Researcher: The target is a bacterial zinc ribbon domain-containing protein: MIERTTERREFQLVALDCPSCGAPIAAEGEDVVYYCTACRNGYRFDPEGRRLVAVEVAFVSLPHTSVDLYKPFWLVSARVSIEERLAAGGVFSGLMGFFLGDRSDSLAPVGEGVFAIPAFPGPLDAVTELTRRYTEALPELGERLGERLLGGCYDEADAHKMAHFALIASEVDKPDTLQDLDYDIEFGEMRLLGVPFVRKGETLADAIFDIRI

The starting minibinder is: SGRLVINIYEDPGNGPDIPPEDRVFTISVTEDGETEYITVKGDLDDIIDRAFDLAEAGADADEIIDSLSDLPVEPIPFDPDAVKRIYRIIKVN

A model of the two together, with the target as the first chain:
Amino acid sequence: MIERTTERREFQLVALDCPSCGAPIAAEGEDVVYYCTACRNGYRFDPEGRRLVAVEVAFVSLPHTSVDLYKPFWLVSARVSIEERLAAGGVFSGLMGFFLGDRSDSLAPVGEGVFAIPAFPGPLDAVTELTRRYTEALPELGERLGERLLGGCYDEADAHKMAHFALIASEVDKPDTLQDLDYDIEFGEMRLLGVPFVRKGETLADAIFDIRI
Amino acid sequence: SGRLVINIYEDPGNGPDIPPEDRVFTISVTEDGETEYITVKGDLDDIIDRAFDLAEAGADADEIIDSLSDLPVEPIPFDPDAVKRIYRIIKVN
Repeated sequence: MIERTTERREFQLVALDCPSCGAPIAAEGEDVVYYCTACRNGYRFDPEGRRLVAVEVAFVSLPHTSVDLYKPFWLVSARVSIEERLAAGGVFSGLMGFFLGDRSDSLAPVGEGVFAIPAFPGPLDAVTELTRRYTEALPELGERLGERLLGGCYDEADAHKMAHFALIASEVDKPDTLQDLDYDIEFGEMRLLGVPFVRKGETLADAIFDIRI
Repeated sequence: SGRLVINIYEDPGNGPDIPPEDRVFTISVTEDGETEYITVKGDLDDIIDRAFDLAEAGADADEIIDSLSDLPVEPIPFDPDAVKRIYRIIKVN
């Protein structure tokens, strides 16, 4: 038999039954976020509790007659702040300007908003653009659907990392200024968002902005 | 994200009238974003024990798939959306 080891519980066995209705929840690969179409509830895996924990879910509200599938985004409430003025006139473009609410000069350097971040991998430029576009122009949200929302393999920490990356990447025309920028993001509540995608040959594109992944 | 994830999908054809050793399962093993599948006939507890013990011992995806291939391999098409139950073995630290 095995010798004594403290790593005995490095792995856990989890049944992927919906905690609310008992239906099996479709999951693939390294999915850590899930959606039960039977009861329309979203979940994330909690490794400490060895269970699925409820997560609020919304869907993009649009006619979906041409939708091939829904993919999950994290909606992450956030408070963005900076402690120093940008030397280049204090003007921010992209997501920094979006959050701070003053694209001319940010002398009140705190703003609140919601990041919309893909919970799945893809080409970095596509995932970054999806994050920027959905964050800057979040479509109208609707009710939970009885349709399949695919799982996602990016957890909360992954979403936070992408938020930081997207925020800085949106200011790419001022890279040396960003290297000295002292900023912070306070992350708050997180929800899942079903984003409609359509098939484009061998790839997928979201149904709102036509960004291919 | 975990380094290694194993999913065990119970075939919808399984039922109480099928002896445990004759039940069908599809196993997927995902490591670093790459997934391999195998569909086998065997007892669920045996399959779980094999996969779990190998994962805890540090086996890679190929080693786990090789161990499972000692069971009868079934050529039955796998539909991940038409399964009775899904069990997952996942790293938690």

Modeller: The structures are computed rather than measured, so every effect on binding is a prediction.

Researcher: What does p.Tyr9Trp + p.Asp32Ala + p.Phe52Leu do to the starting binder?

Modeller: It is predicted to impair binding severely. Originally, Tyr9 in the binder's first strand hydrogen-bonds to the backbone of target Ala27, loop residue Asp32 grazes target Glu30, and helical Phe52 rests against target Phe11 and Gln12. The variant has no reliable placement. Losing the hydroxyl at 9 or the ring at 52 could contribute.

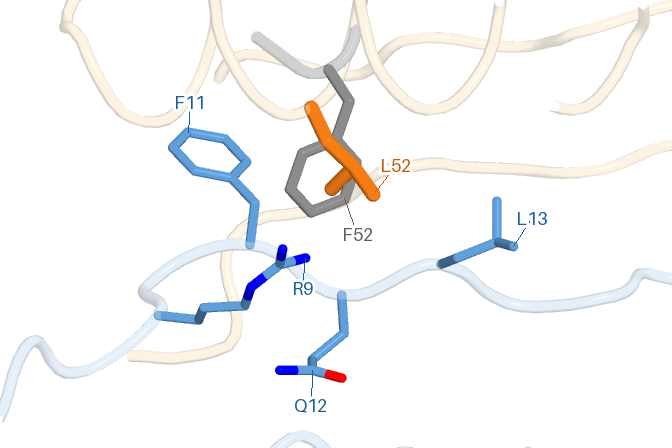
Binder p.Phe52Leu near target Phe11 and Gln12, with the old side chain gray, the new orange and target residues blue. In every panel, a dashed line is a polar contact in that particular model; some don't hold up in repeat predictions, and the text doesn't count them.

Researcher: How about p.Val5Glu + p.Tyr87Ala + p.Ile89Arg?

Modeller: That scores far below the start, with no dependable complex. In the binder's fourth strand, Tyr87 covers target Ala15, and Ile89 meets target Phe11 and Leu13. Shrinking one and charging the other may spoil this nonpolar packing. First-strand Val5 also becomes acidic beside target Glu30, inviting repulsion.

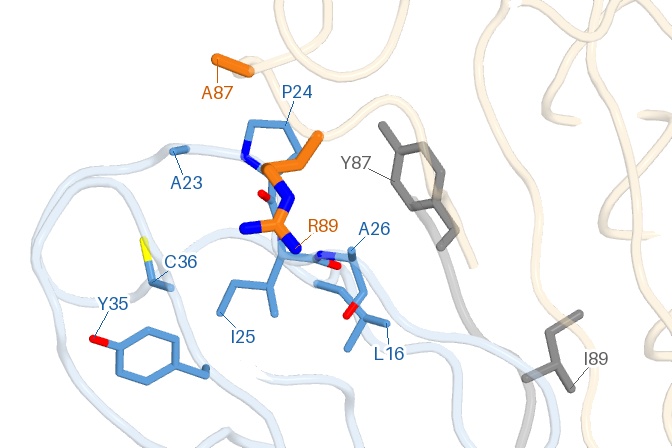
Binder p.Ile89Arg + p.Tyr87Ala overlaid on the earlier pose, with target Leu16, Pro24 and Ile25.

Researcher: And p.Phe52Tyr + p.Arg88Gln + p.Ile90Phe?

Modeller: This is predicted to strengthen binding greatly and becomes the best design so far. Binder Tyr52 keeps the ring contacts, reaches target Arg4, Arg9 and Leu13, and hydrogen-bonds to the backbone of target Phe11. In the fourth strand, Gln88 gives up arginine's bond to target Gly29, keeps those to Asp31 and Tyr34, and now lies against Tyr34. Binder Phe90 extends from target Phe45 to Gln12, Val14 and Val32. The credit cannot be divided.

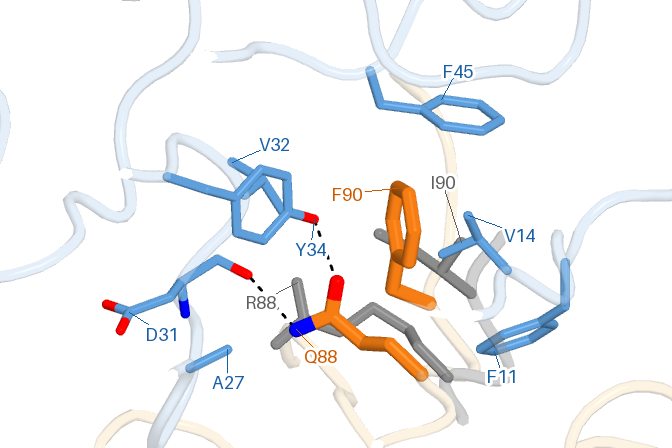
Binder p.Arg88Gln + p.Ile90Phe among target Val14, Asp31, Val32, Tyr34 and Phe45.

Researcher: What happens with p.Val73Ile + p.Phe90Arg + p.Lys91Arg?

Modeller: It is expected to hurt considerably. Binder Arg90 bonds to the backbone of target Asp31 but loses packing against Gln12, Val14 and Val32, suggesting that charge suits this greasy patch poorly. Its strand neighbor Arg91 keeps lysine's salt bridge to target Glu10. Loop position 73 makes no lasting contact either way.

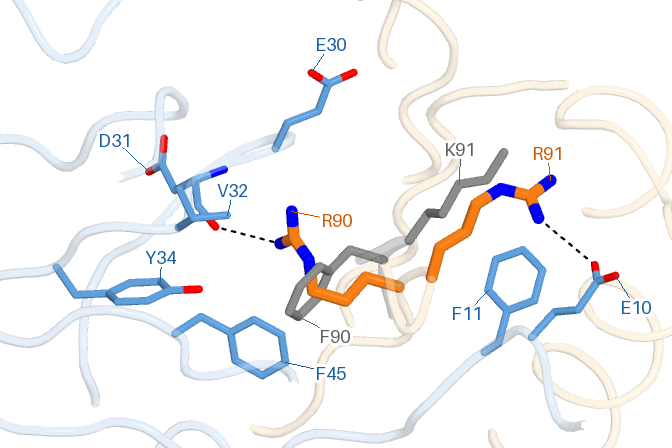
Binder p.Phe90Arg + p.Lys91Arg with target Glu10, Asp31, Val32 and Phe45.

Researcher: Next is p.Val83Ala + p.Arg85Lys + p.Ile89Ala.

Modeller: The variant scores far below the best design so far and cannot be placed reliably. The binder's loop residue Val83 only brushes target Pro24, and strand residue Arg85 pairs with target Asp17, as lysine could in principle. I suspect Ala89 most, since it offers target Phe11 and Leu13 little to pack against.

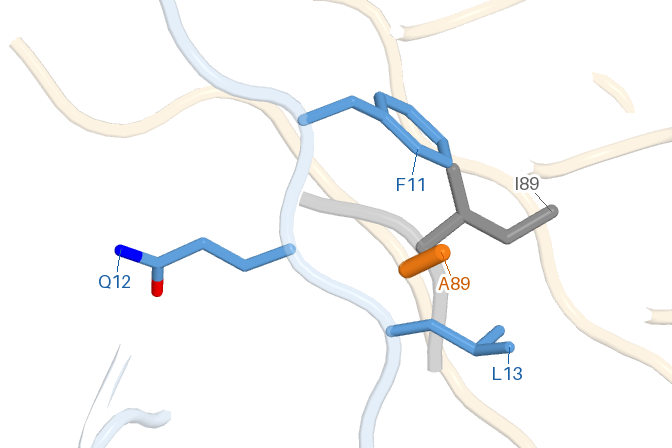
Binder p.Ile89Ala beside target Phe11, Gln12 and Leu13.

Researcher: What about p.Leu4Lys + p.Ala55Phe + p.Ile86Val?

Modeller: Binding is predicted to weaken. In the binder's first strand, Lys4 loses leucine's contact with target Phe11, while helical Phe55 gains no partner beyond that same ring. Val86 stays paired with target Leu16 along the strand but no longer reaches Ala26. Reduced nonpolar coverage may explain it.

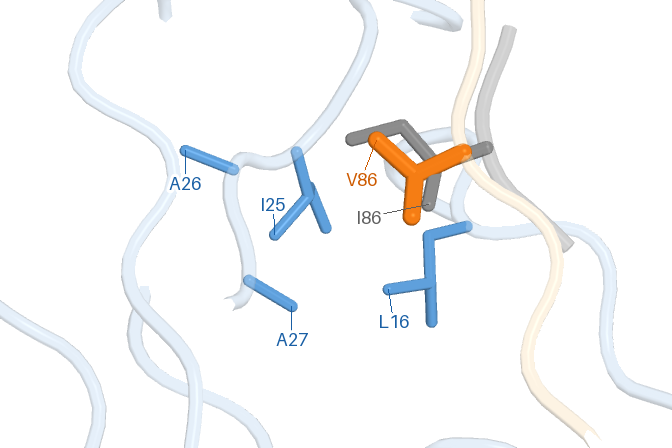
Binder p.Ile86Val near target Leu16 and Ala26.

Researcher: How does p.Tyr52Glu + p.Asp81Gln + p.Lys91Asn fare?

Modeller: It is expected to hurt badly, and no trustworthy pose emerges. The binder loses its aromatic ring against target Phe11, plus the charges that paired loop residue Asp81 with target Arg148 and Lys91 with target Glu10. Any of these could matter.

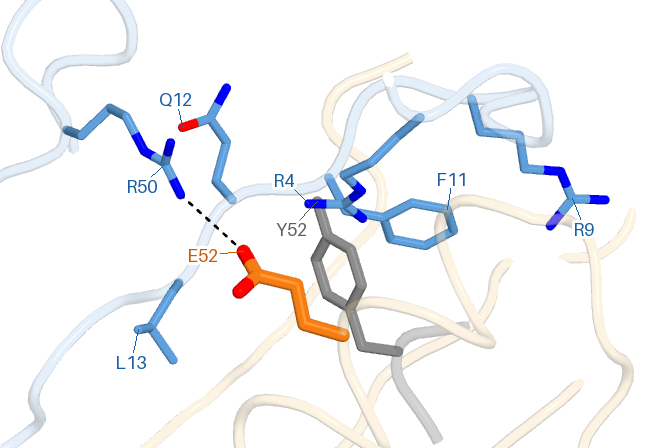
Binder p.Tyr52Glu with target Arg4, Arg9, Phe11 and Leu13.

Researcher: And p.Asp45Val + p.Tyr52Asp + p.Arg85Lys?

Modeller: This too is predicted to impair binding severely, leaving the placement uncertain. Binder Asp45, in the helix, has no steady target contact, and position 85 stays positive. A short acid replacing Tyr52 beside target Phe11 and Leu13 is the likeliest cause.

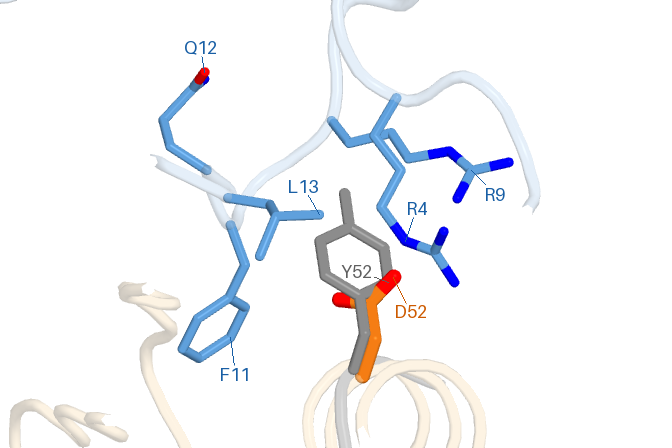
Binder p.Tyr52Asp overlaid on the earlier pose, near target Phe11, Gln12 and Leu13.

Researcher: What comes of p.Leu4Tyr + p.Tyr87Leu + p.Val92Leu?

Modeller: It scores far below the best design so far, without a convincing complex. The binder's Leu4 against target Phe11 and loop residue Val92 against target Gln12, Phe45 and Pro47 both grow, while position 87 loses its ring over target Ala15. Poor shape matching is plausible but unconfirmed.

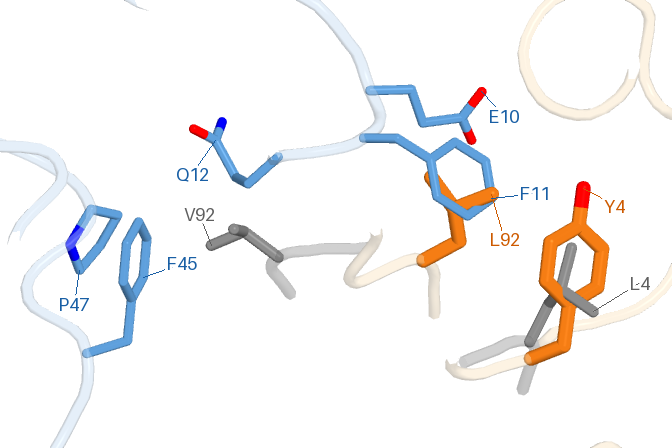
Binder p.Val92Leu + p.Leu4Tyr overlaid on the earlier pose, with target Phe11, Phe45 and Pro47.

Researcher: Now p.Asp81Tyr + p.Ile86Thr + p.Lys91Arg?

Modeller: That is predicted to improve binding, and all three carry forward. Binder Tyr81 trades a salt bridge with target Arg148 for packing against Ala26, Glu28, Arg148 and Leu150, and a hydrogen bond to the Gly151 backbone. Binder Thr86 keeps its pairing with target Leu16 but loses Ala26, and Arg91 retains the bridge to target Glu10. Tyrosine's broad contact may drive the gain, though it is not isolated.

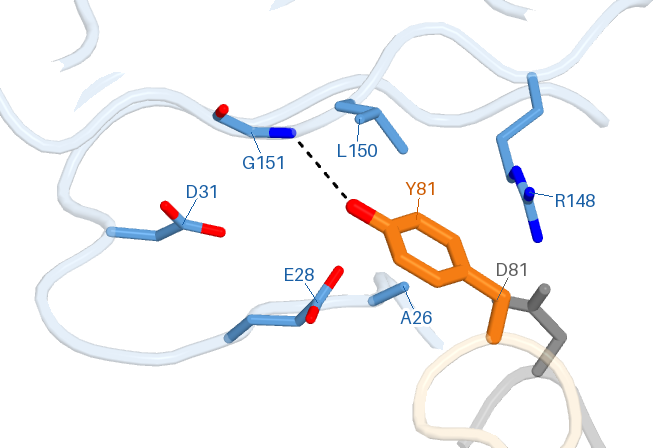
Binder p.Asp81Tyr among target Ala26, Glu28, Arg148, Leu150 and Gly151.

Researcher: What does this round's p.Thr86Ile + p.Phe90Arg + p.Val92Leu do?

Modeller: It is expected to hurt. Binder Ile86 regains target Ala26, and Leu92 spreads over target Arg9, Glu10, Phe11 and Arg50. However, Arg90 again sheds packing against target Gln12 and Val14, and binder Gln88 loses its bond to target Asp31, whose backbone Arg90 now engages. The arginine may cost more than the others add.

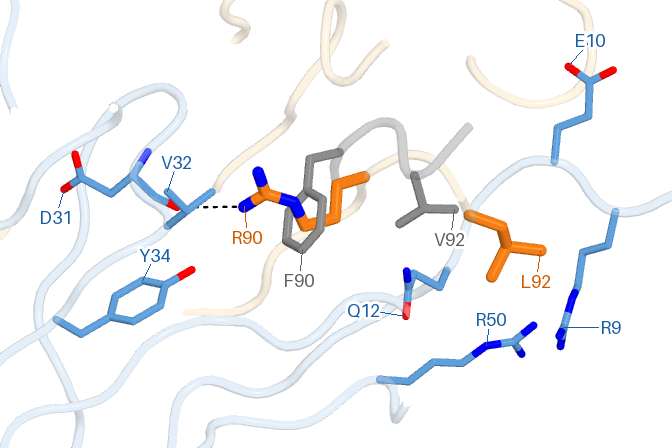
Binder p.Phe90Arg + p.Val92Leu with target Arg9, Gln12, Asp31 and Arg50.

Researcher: And p.Arg91Asn alone?

Modeller: It scores about level and is not kept. Binder Asn91 loses the salt bridge to target Glu10 but still touches Phe11 and adds Arg9. That bridge appears dispensable here.

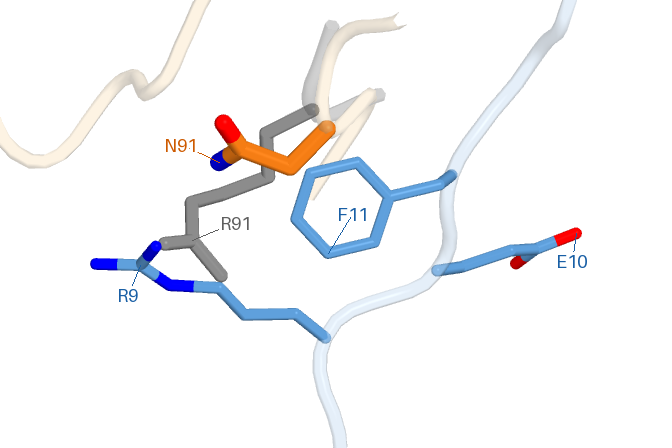
Binder p.Arg91Asn beside target Arg9, Glu10 and Phe11.

Researcher: What about p.Pro80Asn?

Modeller: It is predicted to weaken binding. This binder loop position swaps packing against target Glu28 for a hydrogen bond to it, while neighboring Tyr81 loses target Glu28 and its bond to Gly151. Proline's rigidity may hold the tyrosine in place.

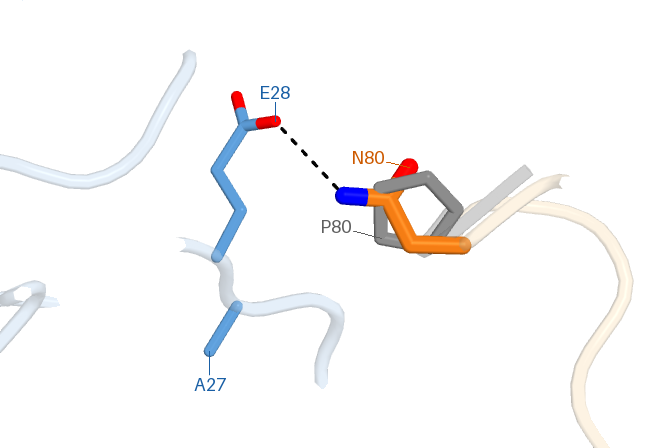
Binder p.Pro80Asn near target Ala27 and Glu28.

Researcher: How does p.Arg3Leu compare?

Modeller: No real change is expected, so Arg3 stays. Near the binder's N-terminus, it only skims target Glu30 and Asp158. Leucine lies against Glu30 to no apparent advantage.

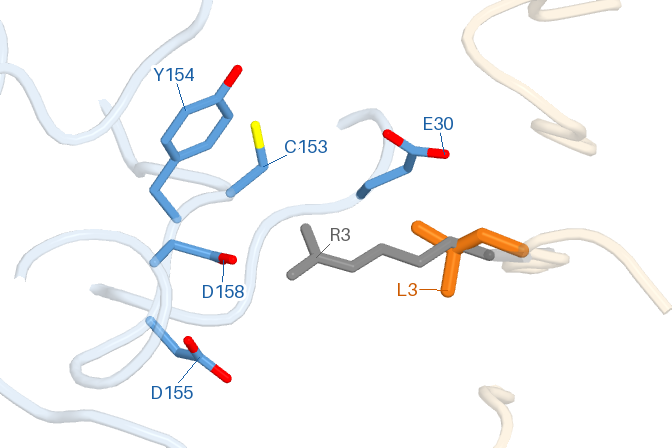
Binder p.Arg3Leu with target Glu30 and Asp158.

Researcher: And p.Phe90Ile?

Modeller: Restoring the original residue is expected to help, giving a new best design so far. Binder Ile90 keeps its backbone pairing with target Gln12 and its Phe45 contact, exchanging packing on Gln12 and Val14 for Val32. Binder Val92 also reaches target Glu10 and Pro47. A compact, branched side chain may fit better, which suggests the earlier gain with Phe90 came from Tyr52 or Gln88, although the background has changed.

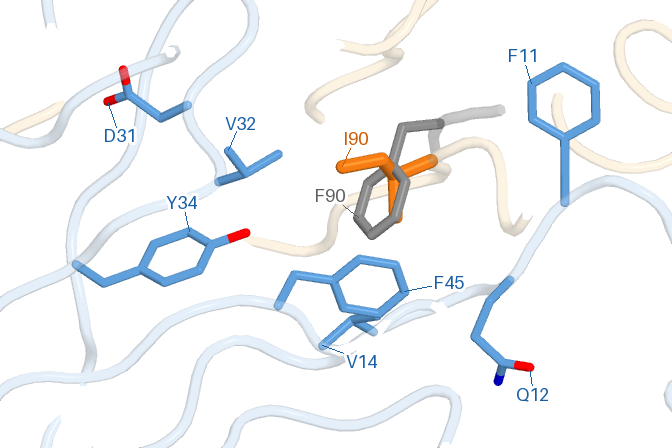
Binder p.Phe90Ile among target Gln12, Val14, Val32 and Phe45.

Researcher: What is the effect of p.Thr35Ser?

Modeller: Predicted binding is essentially unchanged, and Thr35 remains. Either residue in the binder's third strand scarcely meets target Gly29, so the methyl group probably matters little.

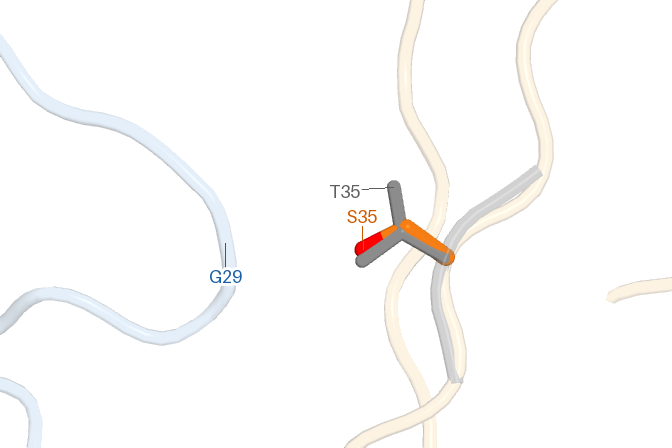
Binder p.Thr35Ser near target Gly29.

Researcher: How about p.Ala55Ile + p.Glu56Lys + p.Tyr87Phe?

Modeller: It scores below the best design so far. Glu56, in the binder's helix, forms a salt bridge with target Arg9 and hydrogen-bonds to the Glu10 and Phe11 backbones. Lysine loses these and puts positive charge near target Arg8, and binder Tyr52 loses its bond to target Phe11 too. Binder Ile55 and Phe87 keep their contacts with target Phe11 and Ala15, so charge reversal is the likeliest cause.

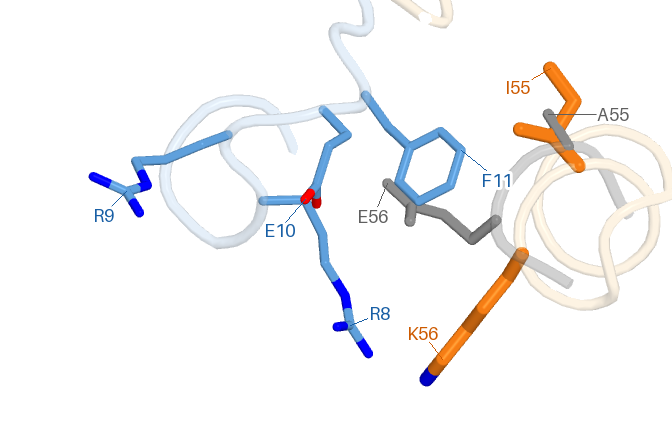
Binder p.Glu56Lys + p.Ala55Ile with target Arg8, Arg9, Glu10 and Phe11.

Researcher: And p.Tyr52Gln + p.Pro80Val + p.Tyr87Met?

Modeller: It is predicted to impair binding sharply, with no credible placement. The binder loses its rings against target Phe11 and Ala15, along with the proline beside target Glu28. Their effects cannot be separated.

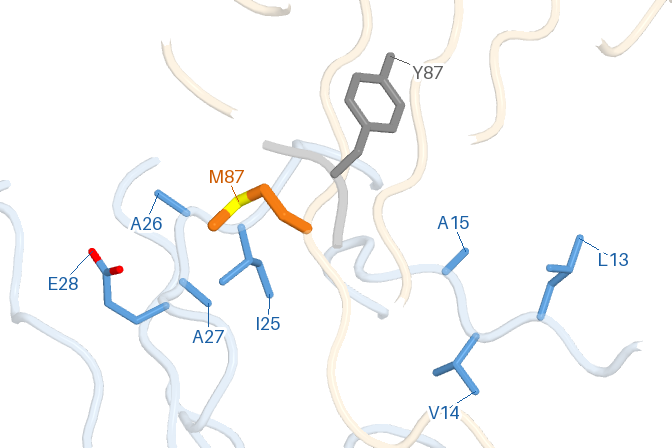
Binder p.Tyr87Met near target Leu13, Val14 and Ala15.

Researcher: Which design is best overall?

Modeller: The one carrying p.Phe52Tyr + p.Asp81Tyr + p.Ile86Thr + p.Arg88Gln + p.Lys91Arg scores far above the start, with a confidently predicted interface: SGRLVINIYEDPGNGPDIPPEDRVFTISVTEDGETEYITVKGDLDDIIDRAYDLAEAGADADEIIDSLSDLPVEPIPFDPYAVKRTYQIIRVN

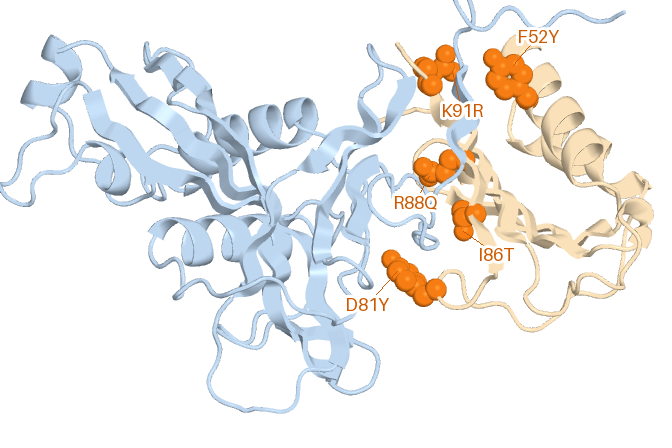
The final complex, with the target pale blue, the binder pale orange and side chains that differ from the start as orange spheres.

Researcher: What does this target want from a binder?

Modeller: The predictions favor a binder whose residues 86, 88, 90 and 92 pair backbone to backbone with target Leu16, Val14, Gln12 and Glu10. Along that stretch, they favor isoleucine at 90 against target Val32 and Phe45, hydrogen-bonding glutamine at 88 beside target Tyr34, and an aromatic at 87. Around target Phe11, they favor nonpolar Leu4 and Ile89, Tyr52 for both packing and hydrogen bonding, and acidic Glu56 facing target Arg9. In the binder's loop, Pro80 and Tyr81 suit the surface around target Glu28, Arg148 and Leu150.

Positions 3, 35 and 91 tolerate the single substitutions tried. Asparagine at 80 is disfavored on its own. Arginine at 90, lysine at 56, a small or charged residue at 89, and loss of the ring at 52 or 87 also look best avoided, though that evidence comes from combined substitutions.